The target was a SnoaL-like domain-containing protein from the Terrabacteria group, possibly a single domain of a longer chain. Its site combined hydrophobic side chains from strands and a helix with loops rich in acidic residues.

Target sequence: MQEMTELKTVMTGFYDALSSGDEAFMDALICRHAGVLGIGTDPDEWWEGHATLRSKMKTQMAEMGGSVRIVGSDPRAYAEGSVGWVADRPRFRLDDGTESPIRLTATFHKEQDAWKLVQFHVSVGVPNEELIGKELTV

Starting sequence of the 92-residue minibinder: MSKKLTKEEVKKIVDEVAKEEGYDLKVSDFSFELIFKFRNKKTGGYAYLVFRIRYEDGVRVPYPVNLRQGTLSPNDYRMLVRQLAERGLIEQ

Structure prediction before any mutation:
């Protein structure tokens, strides 16, 4: 496997599309195969399929517009053949510079000279000590 | 905060404060955070109030984690803090 700088650029484009409300970019980025999947931070956020994921990303754009941007933190990007994968700790950044970090992994498939988003998973890091003795939801 | 409020109750209270104090309000409702941007209509200055969402006993409960002055004047910020604290949304 090799480092894939192009996928770092693709991830920046994903963040920028979310931050700016670029629905056309997002629609084109999301793989059209039935196997595409988005996993959010909440147990209810398991989004299967291109149409569902596009719709949910549109909702995220509306929540972000005019207030919040998502900014990458030097994503790690690798590829083998037509498959790529990225990990990052992007931050929700407010206009005053305040940041809320999240953790992200994403996978891509290269189709006709373009990397398409196949799956992503985001989480919020919490200390394990805060979870001891609590009923967990998955 | 002495009692737990729902997201919708928090949104309603914050909206009332924004209207009373003359702010435009942008609400960003994420599953893990609830973010309010207050913008002074006259000056363009802004401030942020951020809640983290915790899942407790089957209910999603917002907890205040940050109130930032941003570009509000000191007087505007002090009044906003007072109004939010009087409503129980933050501690002084």
């Amino acid at each position: 496997m090799q480092e894939m700088t192009e996928l770092k650029t693709v991830m920046t484009g994903f963040y920028d599309a979310l931050s700016s409300g670029d629905e056309a970019f997002m629609d084109a980025l999301i793989c059209r195969h039935a196997g595409v999947l988005g996993i959010g931070t909440d147990p209810d956020e398991w989004w299967e399929g291109h149409a569902t994921l596009r719709s949910k990303m549109k909702t995220q754009m509306a929540e972000m517009g005019g207030s919040v941007r998502i900014v990458g933190s030097d994503p790690r990007a690798y590829a083998e053949g037509s498959v790529g994968w990225v990990a990052d700790r992007p931050r929700f950044r407010l206009d005053d510079g305040t940041e809320s970090p999240i953790r992200l992994t994403a996978t891509f498939h290269k189709e006709q000279d373009a990397w398409k988003l196949v799956q992503f998973h985001v989480s919020v890091g919490v200390p394990n000590e805060e979870l001891i003795g609590k009923e967990l939801t998955v | 905060m002495s009692k737990k409020l729902t997201k919708e109750e928090v949104k309603k209270i914050v909206d009332e404060v924004a209207k009373e104090e003359g702010y435009d309000l942008k609400v960003s409702d994420f599953s893990f955070e609830l973010i309010f941007k207050f913008r002074n209509k006259k000056t363009g200055g802004y401030a942020y109030l951020v809640f983290r969402i915790r899942y407790e006993d089957g209910v999603r409960v917002p907890y205040p984690v940050n109130l930032r002055q941003g570009t509000l004047s000191p007087n505007d910020y002090r009044m906003l803090v007072r109004q939010l604290a009087e409503r129980g949304l933050i501690e002084q």

All structures and binding effects here were computed, not measured, and may be mistaken.

In the starting model, the binder's first strand ran alongside target Ala62 and Glu63. The following loop placed binder Phe30 and Phe32 against hydrophobic residues, including target Phe92, and Ser31 beside target Thr41, Asp42 and Glu45. Binder Lys37, Tyr46 and Tyr48 gathered around target Asp95. Each trial was compared with the parent sequence, meaning the best design up to that point.

The first trial made the edit p.Tyr46His, and the predicted hold on the target became far looser. Binder Tyr46, in the third strand, had rested against target Asp95 and hydrogen-bonded to its backbone. The variant could not be docked with confidence, so its contacts were unknown, but histidine was probably too short to do the same job.

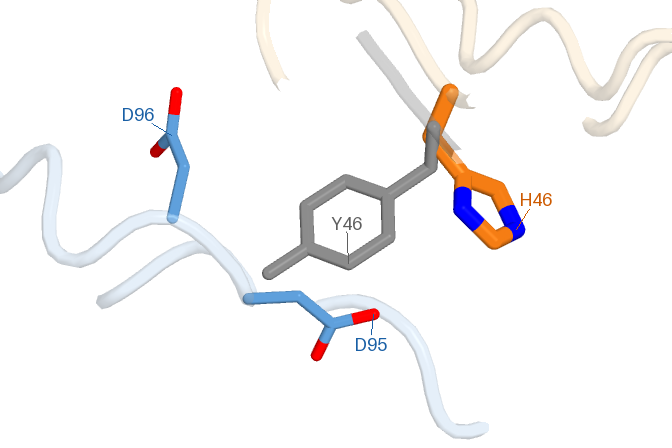
Close-up of p.Tyr46His near target Asp95 and Asp96, with the old side chain gray, the new one orange and target residues blue. Dashes in these pictures mark polar contacts in a single prediction; the discussion ignores those that don't recur across predictions.

According to the prediction, p.Val27Ile + p.Tyr55Arg made the binder much worse at holding the target. Binder position 27 only grazed target Glu63 with either side chain. In the third strand, Arg55 exchanged the tyrosine's packing on target Thr137 for salt bridges with Asp42 and Asp44, while binder Phe32 lost touch with target Ile102. Binder Arg60 already paired with those aspartates, so another arginine may have added little, although neither edit could be blamed alone.

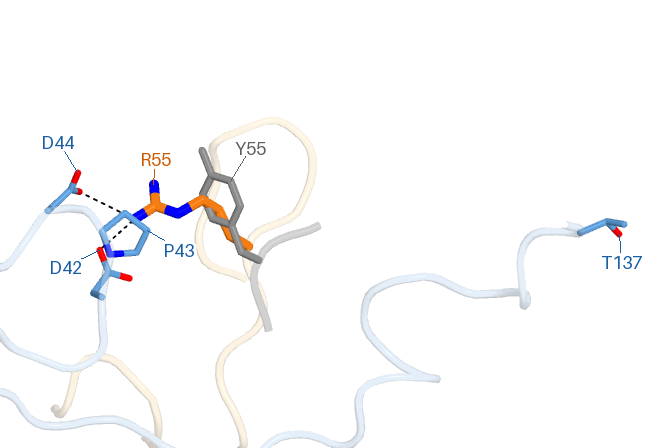
Close-up of p.Tyr55Arg with target Asp42, Pro43, Asp44 and Thr137.

Setting p.Glu33Ile + p.Ser73Asp against the parent sequence gave roughly a tie in predicted binding. In the binder's second strand, Ile33 could not keep the glutamate's hydrogen bond to target Ser100, and loop position 73 made no lasting contact before or after. Binder Lys37 and Tyr48 also lost contacts around target Gly66 and Ser67. These interactions seemed dispensable, and the parent sequence was retained.

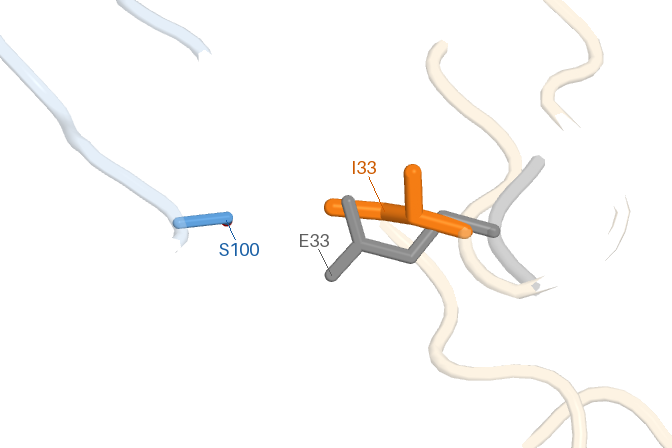
Close-up of p.Glu33Ile with target Ser100.

Introducing p.Lys37Gly sharply lowered the predicted affinity. From the second strand, binder Lys37 had formed a salt bridge with target Asp95, touched Ser67 and hydrogen-bonded to the backbone of Gly66. No reliable pose emerged for the variant. Glycine removed the charge facing an acidic loop and may also have made the strand too flexible.

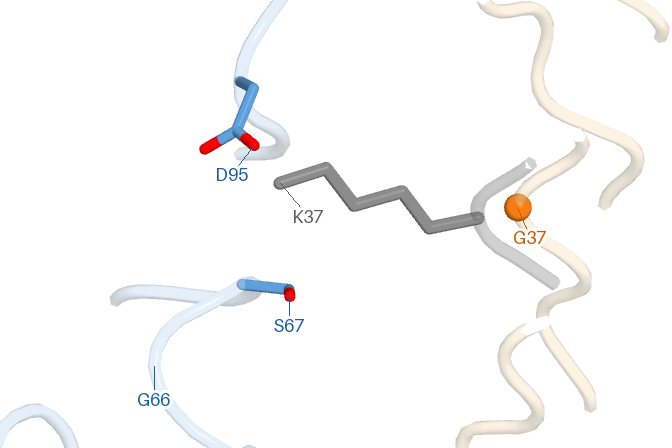
Close-up of p.Lys37Gly with target Gly66, Ser67 and Asp95.

The next edit was p.Ser31Glu, and the modelled grip was much weaker. Binder Ser31 had nestled against target Asp42, with hydrogen bonds to Thr41 and Glu45. The variant's position on the target was uncertain, but a larger, negative side chain would plausibly be both crowded and repelled among those carboxylates.

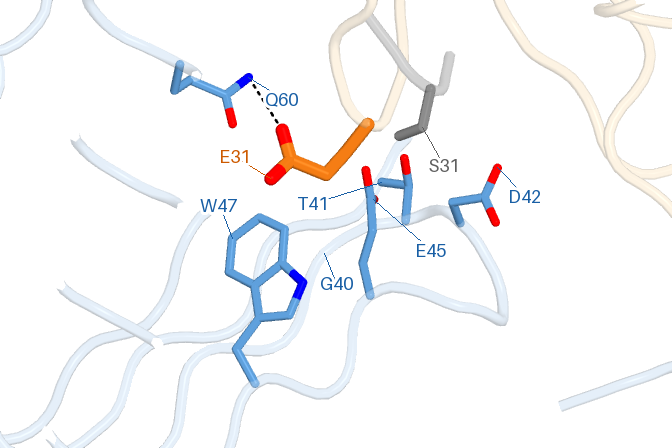
Close-up of p.Ser31Glu with target residues including Thr41, Asp42 and Glu45.

With p.Val17Ile + p.Gly70Ser, the binder was predicted to hold the target better. Binder Gly70, in a loop, had only brushed target Asp96, whereas serine packed against it and added a hydrogen bond. Position 17, in the first helix, stayed clear of the target. The serine was the likelier contributor, though the edits were not separated and other contacts shifted, with binder Lys37 leaving target Gly66 and Ser67. Both edits entered the parent sequence.

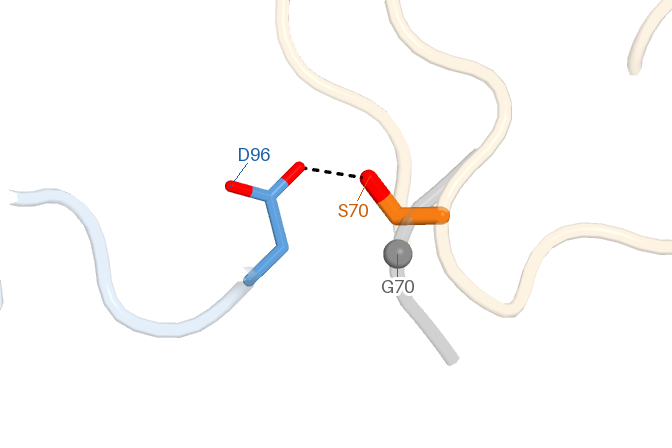
Close-up of p.Gly70Ser with target Asp96.

Comparing p.Phe30Tyr + p.Lys37Ile with the parent sequence gave the parent a large advantage in predicted binding. Binder Tyr30 kept the packing on target Met64, Val68 and Phe92 but traded Glu63 for Gln60. Ile37 gave up the salt bridge to target Asp95, and binder Tyr48 and Ser70 lost hydrogen bonds to Asp95 and Asp96, respectively. Together with the glycine result, this suggested that the lysine's charge mattered, although the tyrosine may have shared the blame.

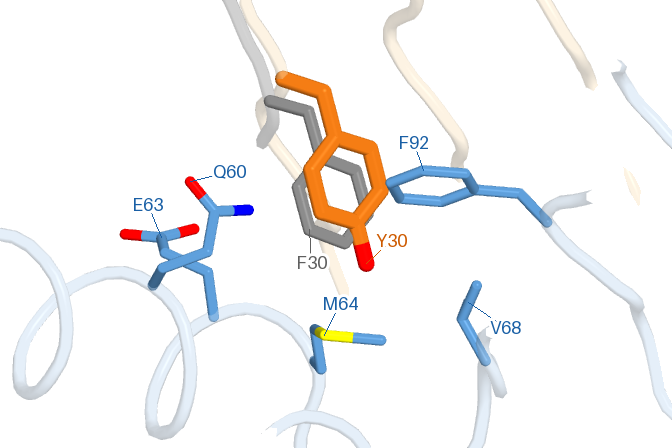
Close-up of p.Phe30Tyr with target Gln60, Glu63, Met64, Val68 and Phe92.

Introducing p.Phe32Met lowered the computed affinity. Binder Phe32 had lain against target Thr41, Phe92, Ile102 and Val124. Methionine kept Thr41 and Val124 but lost the others, and neighboring Glu33 lost its bond to target Ser100. A broad, rigid ring apparently covered this hydrophobic patch better than a slender chain.

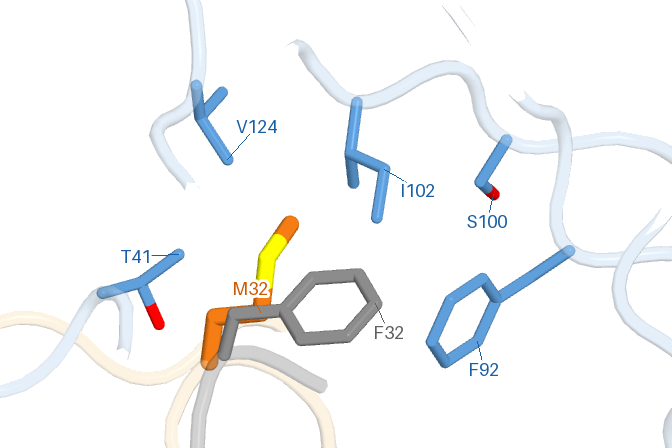
Close-up of p.Phe32Met with target Thr41, Phe92, Ser100, Ile102 and Val124.

The edit p.Glu33Pro left the predicted hold far looser. No dependable pose was found. Since isoleucine had been tolerated at binder position 33, losing the hydrogen bond to target Ser100 was an unlikely explanation. More probably proline, with its constrained backbone and missing amide hydrogen, distorted the strand just after Phe32.

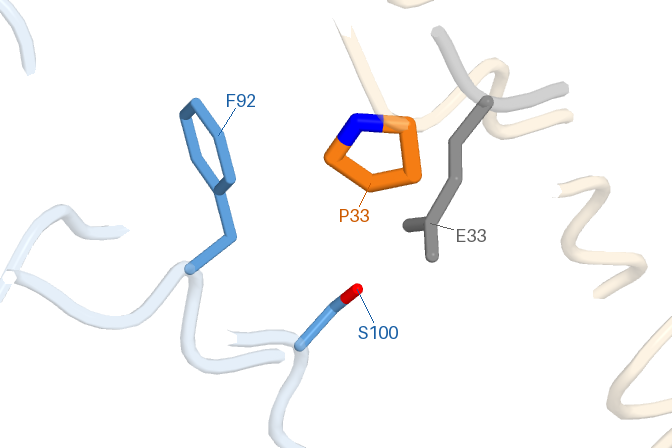
Close-up of p.Glu33Pro with target Phe92 and Ser100.

In the prediction, p.Ser70Asn made the binder no better or worse at holding the target. Asparagine preserved both the packing and the hydrogen bond with target Asp96, and binder Arg68 gained a salt bridge to the same residue. Either small polar side chain seemed adequate, and the parent sequence kept serine.

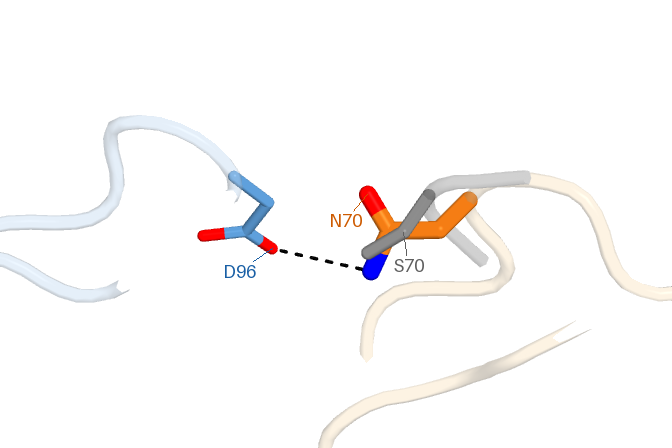
Close-up of p.Ser70Asn with target Asp96.

For p.Ser31Asp against the parent sequence, predicted binding strongly favored the parent. Binder Ser31 had hydrogen-bonded to target Thr41 and Glu45, whereas the aspartate variant could not be placed reliably. Since the shorter acid fared as poorly as glutamate, charge repulsion seemed a better explanation than length alone.

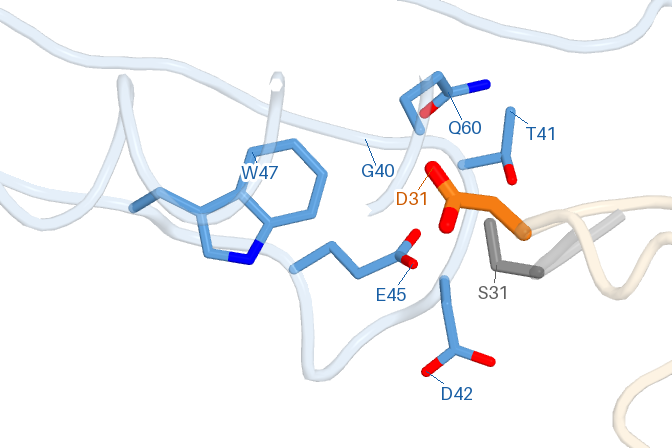
Close-up of p.Ser31Asp with target residues including Thr41, Asp42 and Glu45.

Introducing p.Phe30Leu raised the predicted affinity. Binder Phe30 had touched target Glu63, Met64, Val68 and Phe92, while leucine kept only Phe92. Meanwhile binder Phe32 gained packing on target Ser100, and binder Arg68 paired with target Asp96. The smaller side chain may have let the loop settle more comfortably, a reminder that more contact need not mean a better fit. The edit joined the parent sequence.

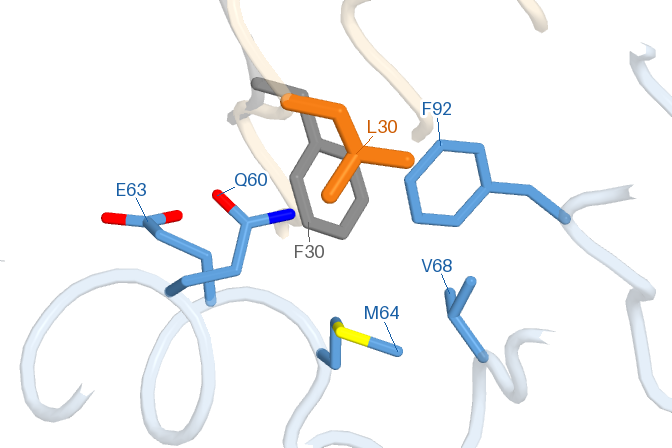
Close-up of p.Phe30Leu with target Gln60, Glu63, Met64, Val68 and Phe92.

The following edit, p.Asp29Glu, loosened the modelled hold. In the first strand, binder Asp29 had made a backbone hydrogen bond with target Glu63. Glutamate kept a backbone link there and added one to target Gln60, but brought its negative charge close to that of Glu63. Binder Ser28 also lost its bond to the Glu63 backbone. Repulsion and that loss probably outweighed the new contacts.

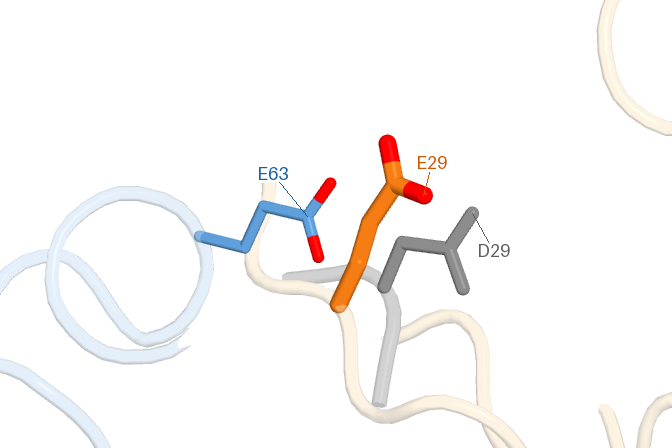
Close-up of p.Asp29Glu with target Glu63.

According to the prediction, p.Gly45Lys improved the binder's hold on the target. Binder position 45, in the third strand, made no persistent contact as either residue, so direct interactions did not explain the gain. Elsewhere, binder Tyr48 formed hydrogen bonds with target Ser67, and binder Lys26 with the backbone of target Gly65. Lysine may have steadied the strand or added attraction to the acidic surface from a distance. It was carried into the parent sequence.

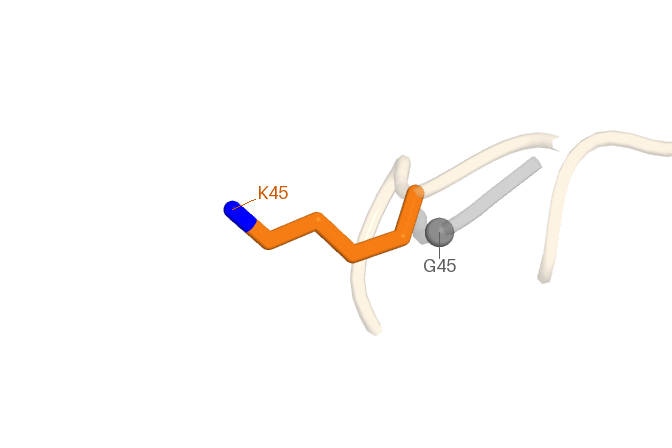
Close-up of p.Gly45Lys, with no target residue near enough to be drawn.

Between p.Met1His + p.Pro74Glu and the parent sequence, predicted binding was about even. Neither the binder's first residue nor position 74, in its second helix, engaged the target before or after. Binder Tyr48 lost its bond to the backbone of target Ser67 at no evident cost. The edits were not kept.

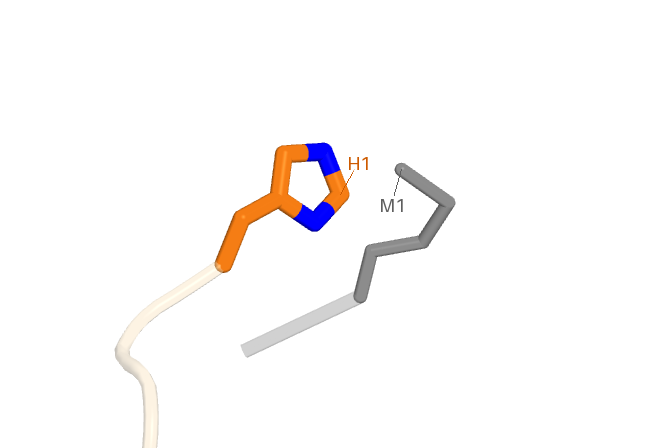
Close-up of p.Met1His with the old binder laid onto the new pose and no target residue near enough to be drawn.

Introducing p.Leu30Phe + p.Ser70Asn greatly lowered the expected affinity. Binder Asn70 maintained serine's contacts with target Asp96, and Phe30 regained its packing on target Glu63, Met64 and Val68. However, binder Lys26, Phe32 and Tyr46 lost contacts with target Ala62, Ser100 and Asp95, respectively. Asparagine had been neutral in an earlier parent sequence, so the returning ring was the likelier cause.

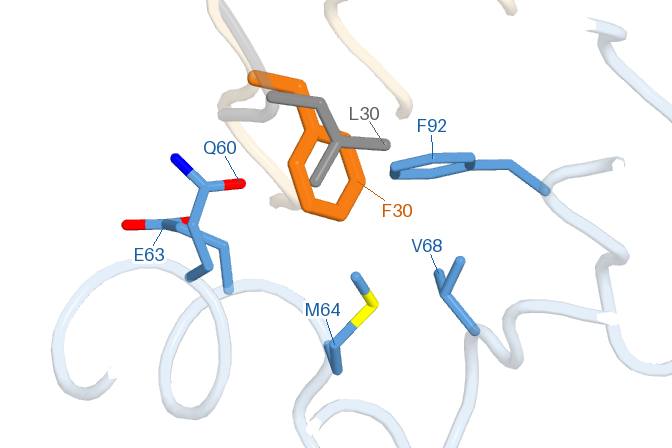
Close-up of p.Leu30Phe with target Gln60, Glu63, Met64, Val68 and Phe92.

The best design overall therefore carried p.Val17Ile + p.Phe30Leu + p.Gly45Lys + p.Gly70Ser. It was predicted to bind far better than the starting design, with a confidently modelled interface.

Final sequence: MSKKLTKEEVKKIVDEIAKEEGYDLKVSDLSFELIFKFRNKKTGKYAYLVFRIRYEDGVRVPYPVNLRQSTLSPNDYRMLVRQLAERGLIEQ

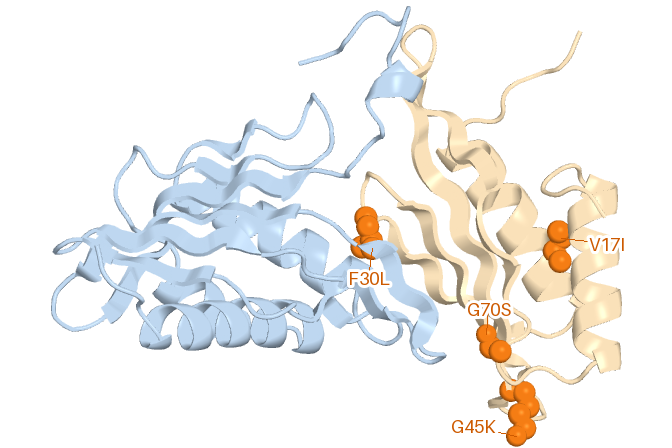
The whole final complex, with the target pale blue, the binder pale orange and side chains that differ from the start as orange spheres.

Taken together, the predictions favored a binder that fitted the hydrophobic patch around target Phe92, Ile102 and Val124, with leucine at binder position 30 and phenylalanine at 32. Around target Asp95 and Asp96, they favored a positive Lys37, an aromatic Tyr46 and a small hydrogen-bonding residue at 70, either serine or asparagine. Binder position 31 suited a small, neutral serine, and lysine was preferred to glycine at 45 despite making no steady contact. Binder Ile35 and Tyr48 against target Leu94, and Arg60 and Arg68 against the acidic loops, completed the final interface but were never varied. The predictions disfavored an aromatic ring at binder position 30, methionine at 32, proline at 33, and removal of the lysine at 37 or the tyrosine at 46. They also argued against bringing negative charge close to the target's own carboxylates, whether through an acid at 31 or the longer glutamate at 29.